Scientist: The target is a carboxymuconolactone decarboxylase-like domain-containing protein from Alphaproteobacteria.

Target sequence: MLLTRIATFLIGRAERRVGVGFDYVRRIAQIDLGLLGRYNKIFGFLDPNTKVPAPAYHVARLRGAVAADCGTCVEAEINLALRAGVDVAFVDRIVSGDYRDLPVGIAAVATLADAVAGRRDDAPEARERVRQAYGEAGLIEIAFAMNGAALLPGIKRAMGFVTACDLDILRKQVRRPGDPTPRPS

Starting binder: DDDDDEERLAKRFARLIKKGVSEYLKKNGSKDVPDVLFFFYNMFFRFVPNDDGSASPFNPFAFNDDLSDEQKERLREFLEDFREYLGDD

Here is the predicted structure of the unmutated complex.
């Protein structure tokens, strides 16, 4: 179908922008364009970032993706954070779960995301610190970001696509983004 | 010149979307058309954002609209990707 071919082109552009493959999204497009359209609405939780600073926003997304245990999803969130200008050493610390020496508001976002998205639990003190740092609208945007980033891996996994995550490999990529890894022959 | 080529590519993209929607309607009916149209609309606007990262609504099928320099540059990037897609296929 002509629209399916055009959708595949648009998905390919998104893959190049994010730096990871979206094979499960391409599969949705091949099966049913209506379902692809419904899938697209999920990005209403992830876009745009307008209420909190980019570092806080991407902390929520990164921890949400880590909580969902999806390596390509974490890689996508790393690439998006770097494209938004978030510092590479900061991204590495967030992926590794090392919140020492981070601003109180940022550490609170990470703690809240780990509790909610990672443990299906609550963190009232972290929530209050997020509210104090970023206001009510910021707290809502943070809640959307962490859960939206965790939702996409769930769809991928339910469809039977590989989600295995090796954080050590991904952290090496973050530490040396401008220093290309030698290719094996 | 380059401006004429870009306009021609944009019109070709618009015609392909219109043709594809007609084929979709004929085969599947209208039930999911709003969601299908919103996918193509959102994917296009995500590729032509403003400098502050916000999406700016514009009609890519109305080539006589005044576009900012930033919108023109992002539209050019989109059309160049589309040209490569057509040439590789």
């Amino acid at each position: 179908m002509l629209l399916t071919r055009i959708a595949t082109f648009l998905i390919g552009r998104a893959e190049r922008r994010v730096g990871v493959g979206f094979d499960y999204v391409r599969r949705i497009a091949q099966i049913d364009l209506g379902l692809l359209g419904r899938y697209n609405k999920i990005f209403g939780f992830l876009d745009p970032n307008t209420k909190v600073p980019a570092p806080a926003y991407h902390v929520a997304r990164l921890r949400g993706a880590v909580a969902a245990d999806c390596g390509t999803c974490v890689e996508a969130e790393i690439n998006l954070a770097l494209r938004a200008g978030v510092d590479v050493a900061f991204v590495d610390r967030i992926v590794s779960g090392d919140y020492r020496d981070l601003p109180v508001g940022i550490a609170a976002v990470a703690t809240l995301a780990d509790a909610v998205a990672g443990r299906r639990d609550d963190a009232p003190e972290a929530r209050e610190r997020v509210r104090q740092a970023y206001g009510e609208a910021g707290l809502i945007e943070i809640a959307f970001a962490m859960n939206g980033a965790a939702l996409l891996p769930g769809i991928k996994r339910a469809m039977g696509f590989v989600t295995a995550c090796d954080l050590d490999i991904l952290r090496k990529q973050v530490r040396r983004p401008g220093d290309p890894t030698p290719r094996p022959s | 010149d380059d401006d004429d080529d870009e306009e021609r590519l944009a019109k070709r993209f618009a015609r392909l979307i219109k043709k594809g929607v007609s084929e979709y309607l004929k085969k599947n009916g209208s039930k999911d058309v709003p969601d299908v149209l919103f996918f193509f609309y959102n994917m296009f606007f995500r590729f032509v954002p403003n400098d502050d990262g916000s999406a700016s609504p514009f009609n890519p099928f109305a080539f006589n609209d005044d576009l900012s320099d930033e919108q023109k540059e992002r539209l050019r990037e989109f059309l160049e990707d589309f040209r490569e897609y057509l040439g590789d296929d």

All structures and binding outcomes here are computed, not measured.

The first mutant edits the binder with M43L and D81L. M43 rests against target L10, while D81 meets F9 and forms salt bridges with R13 and R16. Is predicted binding weaker?

Colleague: Yes, far weaker, with no reliable pose. Leucine cannot pair with those arginines, which may matter, but either edit could be responsible.

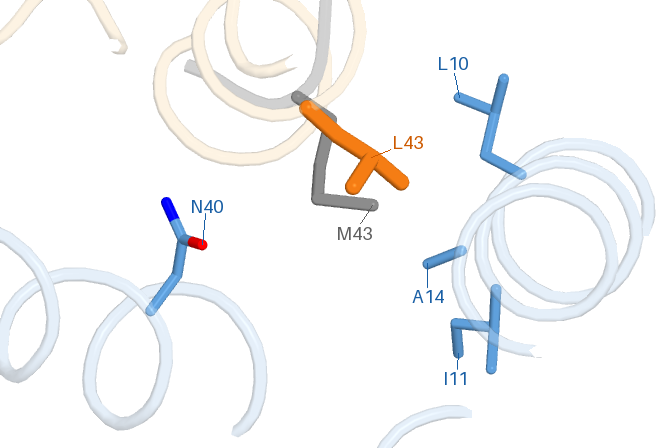
M43L near target L10, I11, A14 and N40, with the old side chain gray, the new one orange and target residues blue. Throughout, dashed lines are the polar contacts of just the one model drawn; the text goes by what most predictions agree on, which may be fewer bonds.

Scientist: The starting binder remains our template. Take G20P, Y24L and F47M. G20 grazes target L2 and L3, Y24 contacts M1 and L33, and F47 contacts L10 and R13. Is a gain predicted?

Colleague: No, a large loss, and the pose is uncertain. Proline may disrupt the first helix, and two aromatic rings go too, so the cause is unresolved.

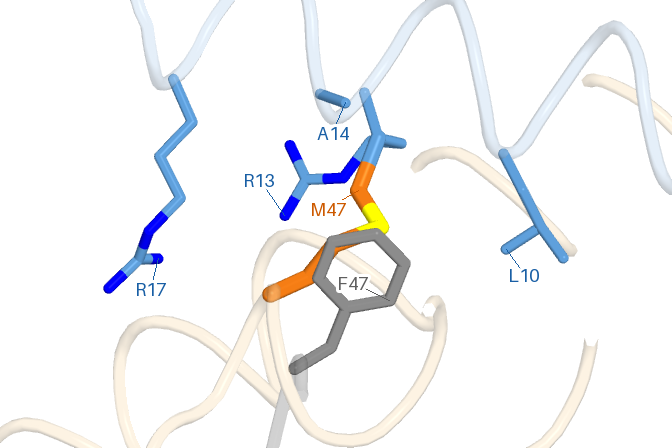
F47M near target L10, R13, A14 and R17.

Scientist: What about D5E, V21L and P34Q? Only V21 has a steady contact, with target L3. Is expected affinity enhanced?

Colleague: No, it is comparable, so the template stands. L21 only brushes L3, while binder E23 gains contacts with target M1 and L2. E5 and Q34 stay off the interface, which probably explains their tolerance.

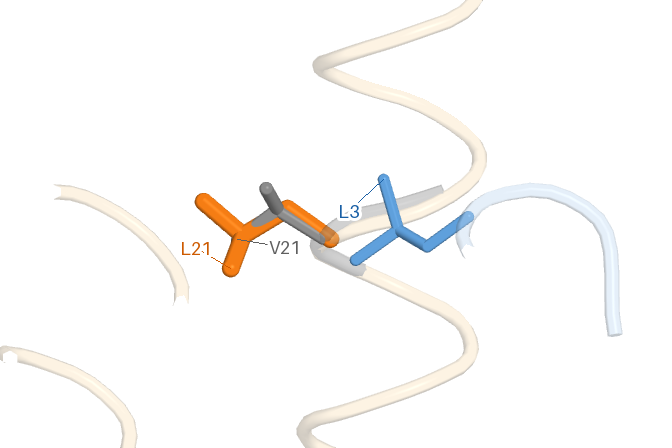
V21L beside target L3.

Scientist: G20F alone replaces the glycine grazing target L2 and L3. Is it predicted to bind more poorly?

Colleague: Yes, much more poorly, without a dependable pose. Both mutants replacing G20 fare badly, suggesting that the first helix lies too close to the target here for a bulkier residue.

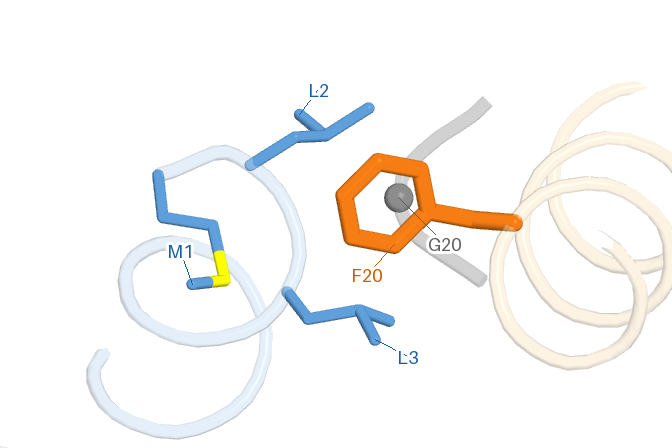
G20F near target M1, L2 and L3.

Scientist: Consider K27L with Y85S. K27 has no steady contact, while Y85 lies against target F9 and hydrogen-bonds to the backbone of R5. Do the predictions show a gain?

Colleague: No, a loss, with no trustworthy pose. Serine is probably too short to do either of tyrosine's jobs, though K27L could contribute.

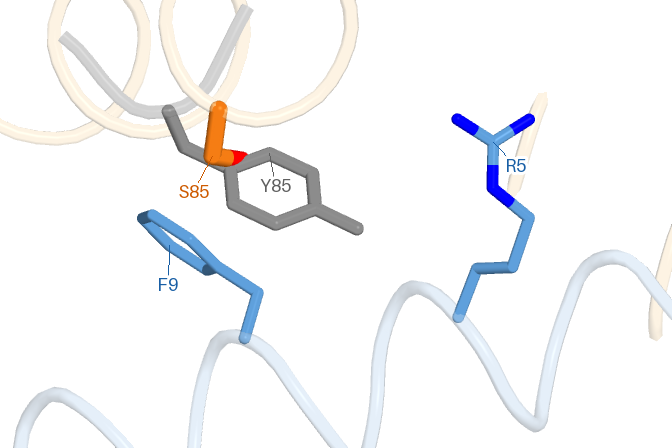
Y85S near target R5 and F9.

Scientist: P49V and D89N change residues with no steady target contact. Does modelled affinity rise?

Colleague: Yes, and this becomes the template. V49 stays off the target and N89 skims target R5. Binder F47 gains a backbone hydrogen bond to target R13 but loses L10. Removing proline might relax the second helix, though the contacts don't establish a cause.

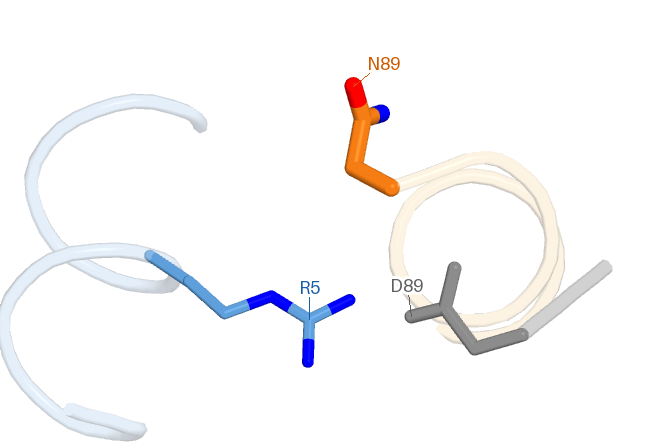
D89N near target R5, with the old binder laid onto the new pose.

Scientist: L86M changes a third-helix leucine that just reaches target R5. Does predicted binding suffer?

Colleague: No, it strengthens, and we keep the edit. M86 settles against R5, and binder Y24 gains target L3. The longer, flexible methionine plausibly fits better along arginine's hydrocarbon stem.

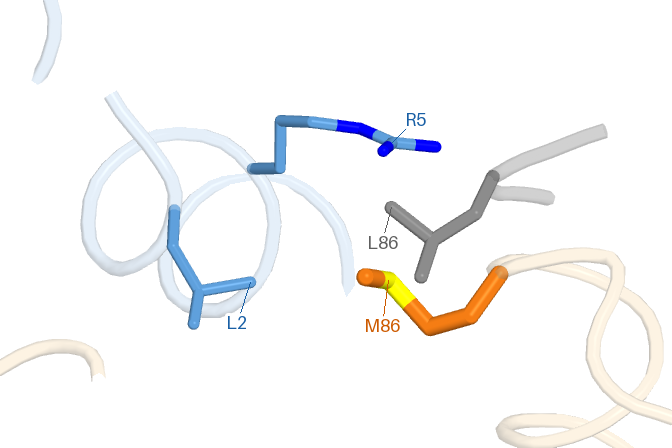
L86M near target L2 and R5.

Scientist: Next are I17S and K27R. I17 leans on target I6, and K27 now contacts M1. Would you expect a gain?

Colleague: No, predicted binding is neutral, and neither is kept. S17 only grazes target L3 and I6, and R27 hardly reaches M1. The thinner contacts cost little, so these positions may be secondary.

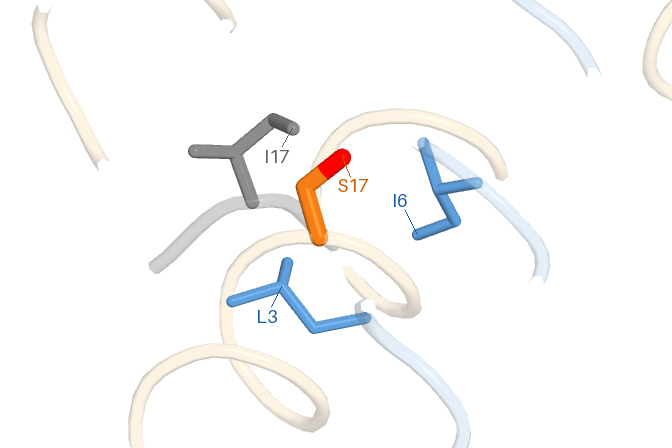
I17S near target L3 and I6.

Scientist: And F47L with V48A? F47 contacts target R13, A14 and R17, with a backbone hydrogen bond to R13, which V48 brushes. Is computed affinity higher?

Colleague: No, it is similar, so the template stays. L47 covers target L10, R13 and A14, while A48 loses touch. Leucine seems able to supply enough nonpolar surface here without a ring.

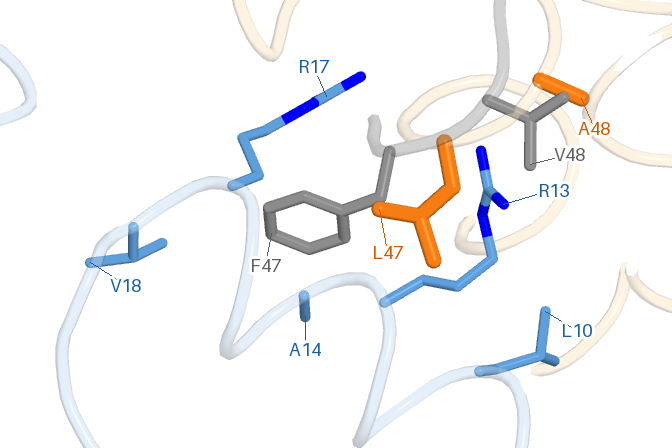
F47L and V48A near target L10, R13, A14, R17 and V18.

Scientist: Take L16Y, E70A and E77D. L16 lightly touches target L2 and I6, E70 has no steady contact, and E77 skims R17. Is this predicted to bind worse?

Colleague: No, better, and all three enter the template. Y16 rests on target L2, D77 brushes R13, and A70 stays clear. Elsewhere, binder F47 regains target L10 and binder S54 meets target D47. The broad ring may cover L2 better, but no edit can be credited alone.

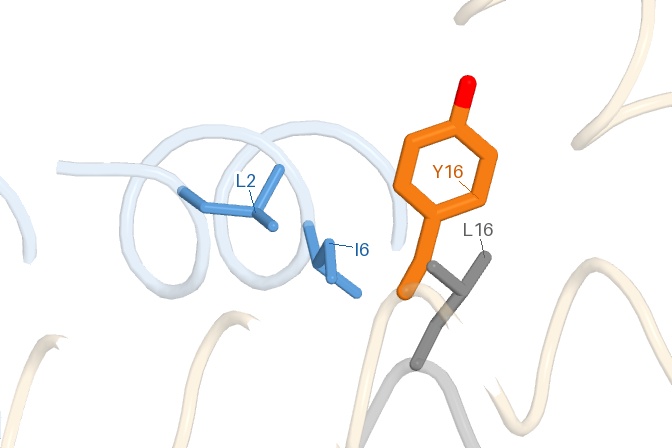
L16Y near target L2 and I6.

Scientist: Now V21L comes alone, where valine only grazes target L3. Is that a modelled gain?

Colleague: No, it is neutral and not kept. Leucine grazes L3 too, so the extra carbon apparently adds no useful contact.

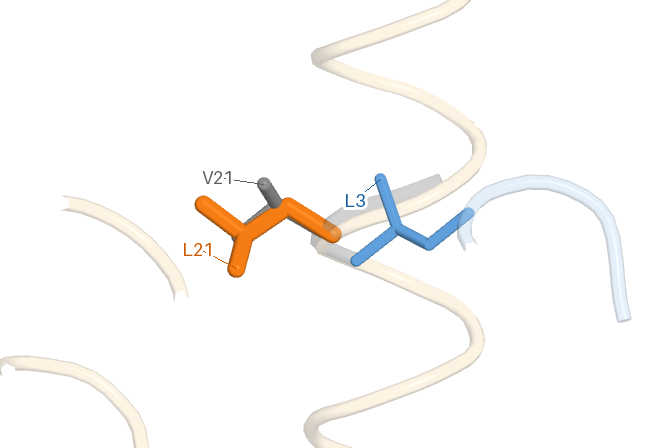
V21L beside target L3.

Scientist: M43L also comes alone, replacing the methionine against target L10. Is predicted affinity enhanced?

Colleague: No, diminished. L43 still meets L10, but binder F47 trades target L10 and R13 for V18, and binder S54 loses target D47. Branched leucine may displace its neighbours where methionine bends to fit. It could also account for part of the first mutant's loss.

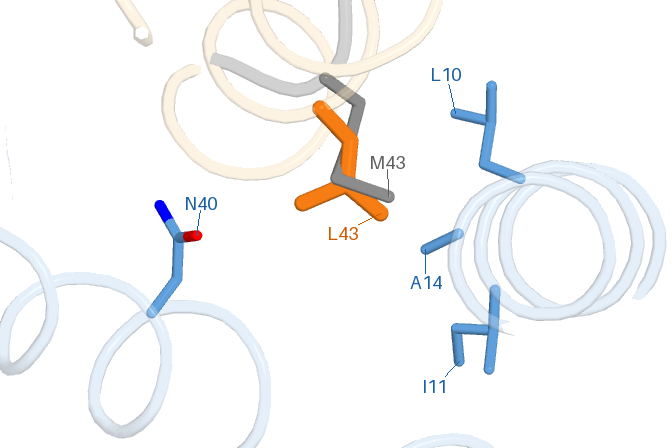
M43L near target L10, I11, A14 and N40.

Scientist: How about F38D and F39L? F38 brushes target N40 and K41, while F39 sits against A7, L36 and N40. Is binding expected to weaken?

Colleague: Yes, greatly. D38 only skims N40, and L39 contacts L36, G37 and N40 but misses A7. The ring at 39 may be needed to span both target helices, though the new charge at 38 could also hurt.

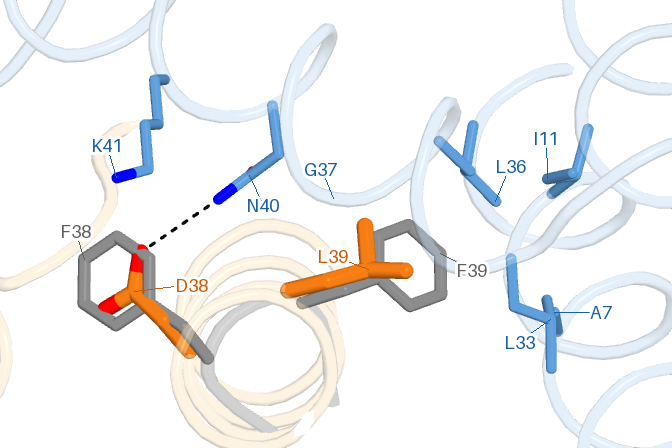
F39L and F38D near target A7, I11, L33, L36, G37, N40 and K41.

Scientist: K11R and V48A alter residues with no steady target contact in this template. Do they give a predicted gain?

Colleague: No, binding is neutral, and we keep neither. Both remain off the interface, which probably explains it, although binder F47 loses target L10 and binder S54 loses target D47.

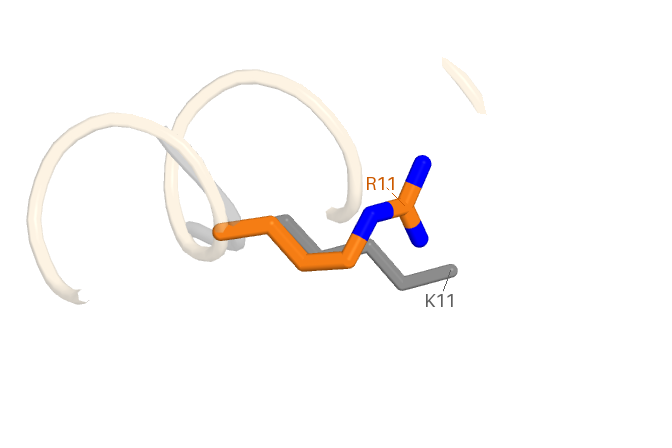
K11R, with no target residue close enough to draw.

Scientist: N89D restores the binder's original last residue, where asparagine now has no steady contact. Does computed affinity improve?

Colleague: No, it is comparable, so N89 stays. D89 makes no steady contact either. This hints that P49V mattered more in the earlier pair, although the template has since changed.

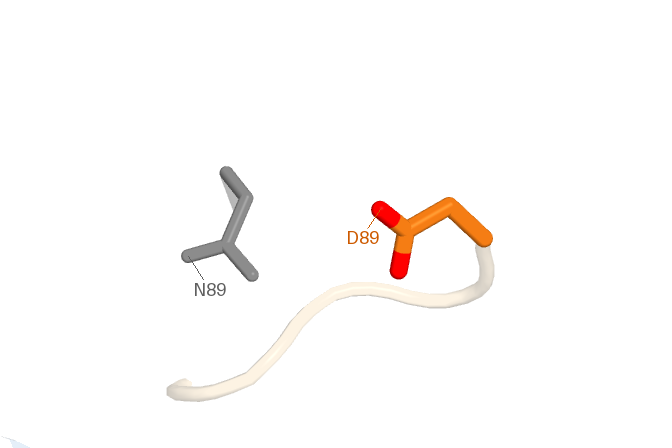
N89D, with the old binder laid onto the new pose and no target residue close enough to draw.

Scientist: A55S edits a loop residue whose backbone hydrogen-bonds to target D47. Is modelled binding poorer?

Colleague: No, about the same, and the template holds. Serine keeps that bond, presumably because it depends on the main chain.

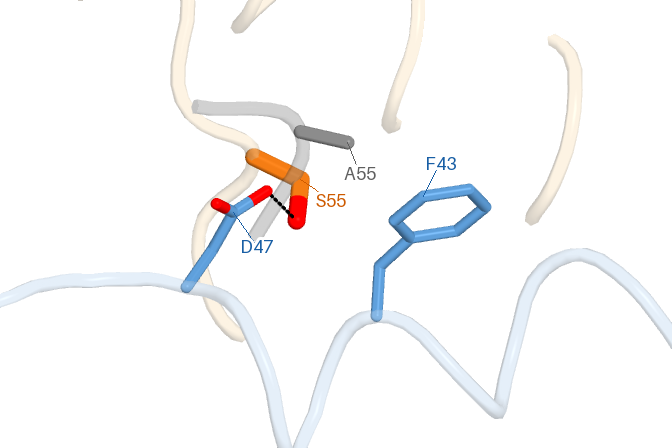
A55S near target F43 and D47.

Scientist: Consider A10L, R12E and V21L. Only V21 reaches the target, lightly, at L3. Is a gain expected?

Colleague: No, predicted binding is neutral again. Binder L10 and E12 make no steady contact, and L21 still just grazes target L3. New contacts from binder S56 to target P48 and binder N89 to target R5 bring no evident benefit.

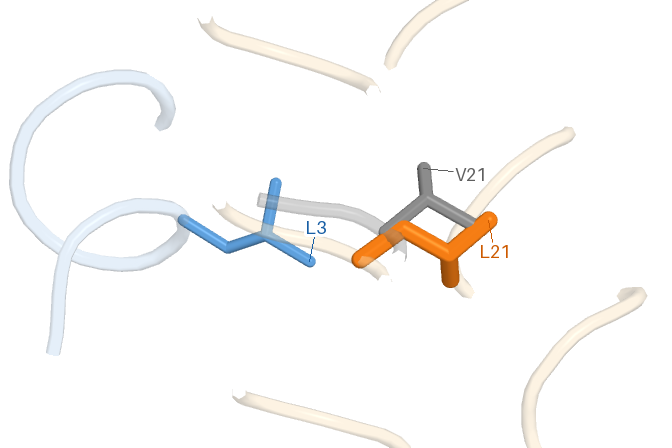
V21L beside target L3.

Scientist: Which design is best overall?

Colleague: The template carrying L16Y, P49V, E70A, E77D, L86M and D89N. It is predicted to bind far better than the start, with a confidently modelled interface.

Final binder: DDDDDEERLAKRFARYIKKGVSEYLKKNGSKDVPDVLFFFYNMFFRFVVNDDGSASPFNPFAFNDDLSDAQKERLRDFLEDFREYMGDN

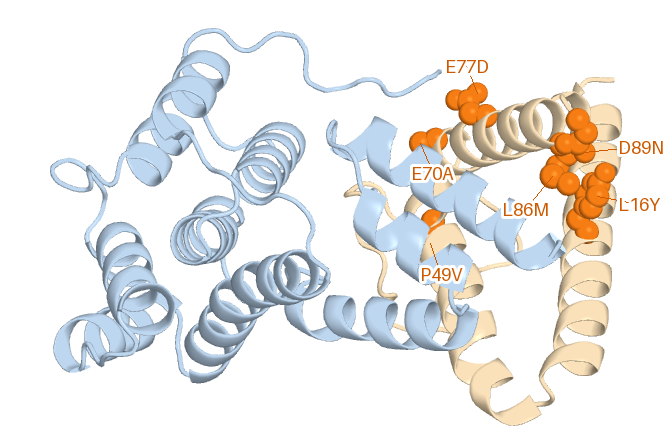
The final complex, with the target pale blue, the binder pale orange and side chains differing from the start as orange spheres.

Scientist: What does this target want from a binder?

Colleague: The predictions favor nonpolar cover for its first helix. Binder Y16 and Y24 cover target L2 and L3, while F40, F78 and F82 gather around target I6, F9 and L10. Binder F39 bridges target A7 and L36. Flexible methionine suits positions 43 and 86, and position 47 appears to accept phenylalanine or leucine.

Around that core, the favored design pairs binder D81 with target R13 and R16, and binder D35 with target K41. Binder Y85 supplies both a ring for target F9 and a hydrogen bond to the R5 backbone.

The clearest things to avoid are bulk at binder position 20 and leucine at 43. Replacing Y24, F38, F39, D81 or Y85 also looks risky, though that evidence comes only from combined edits.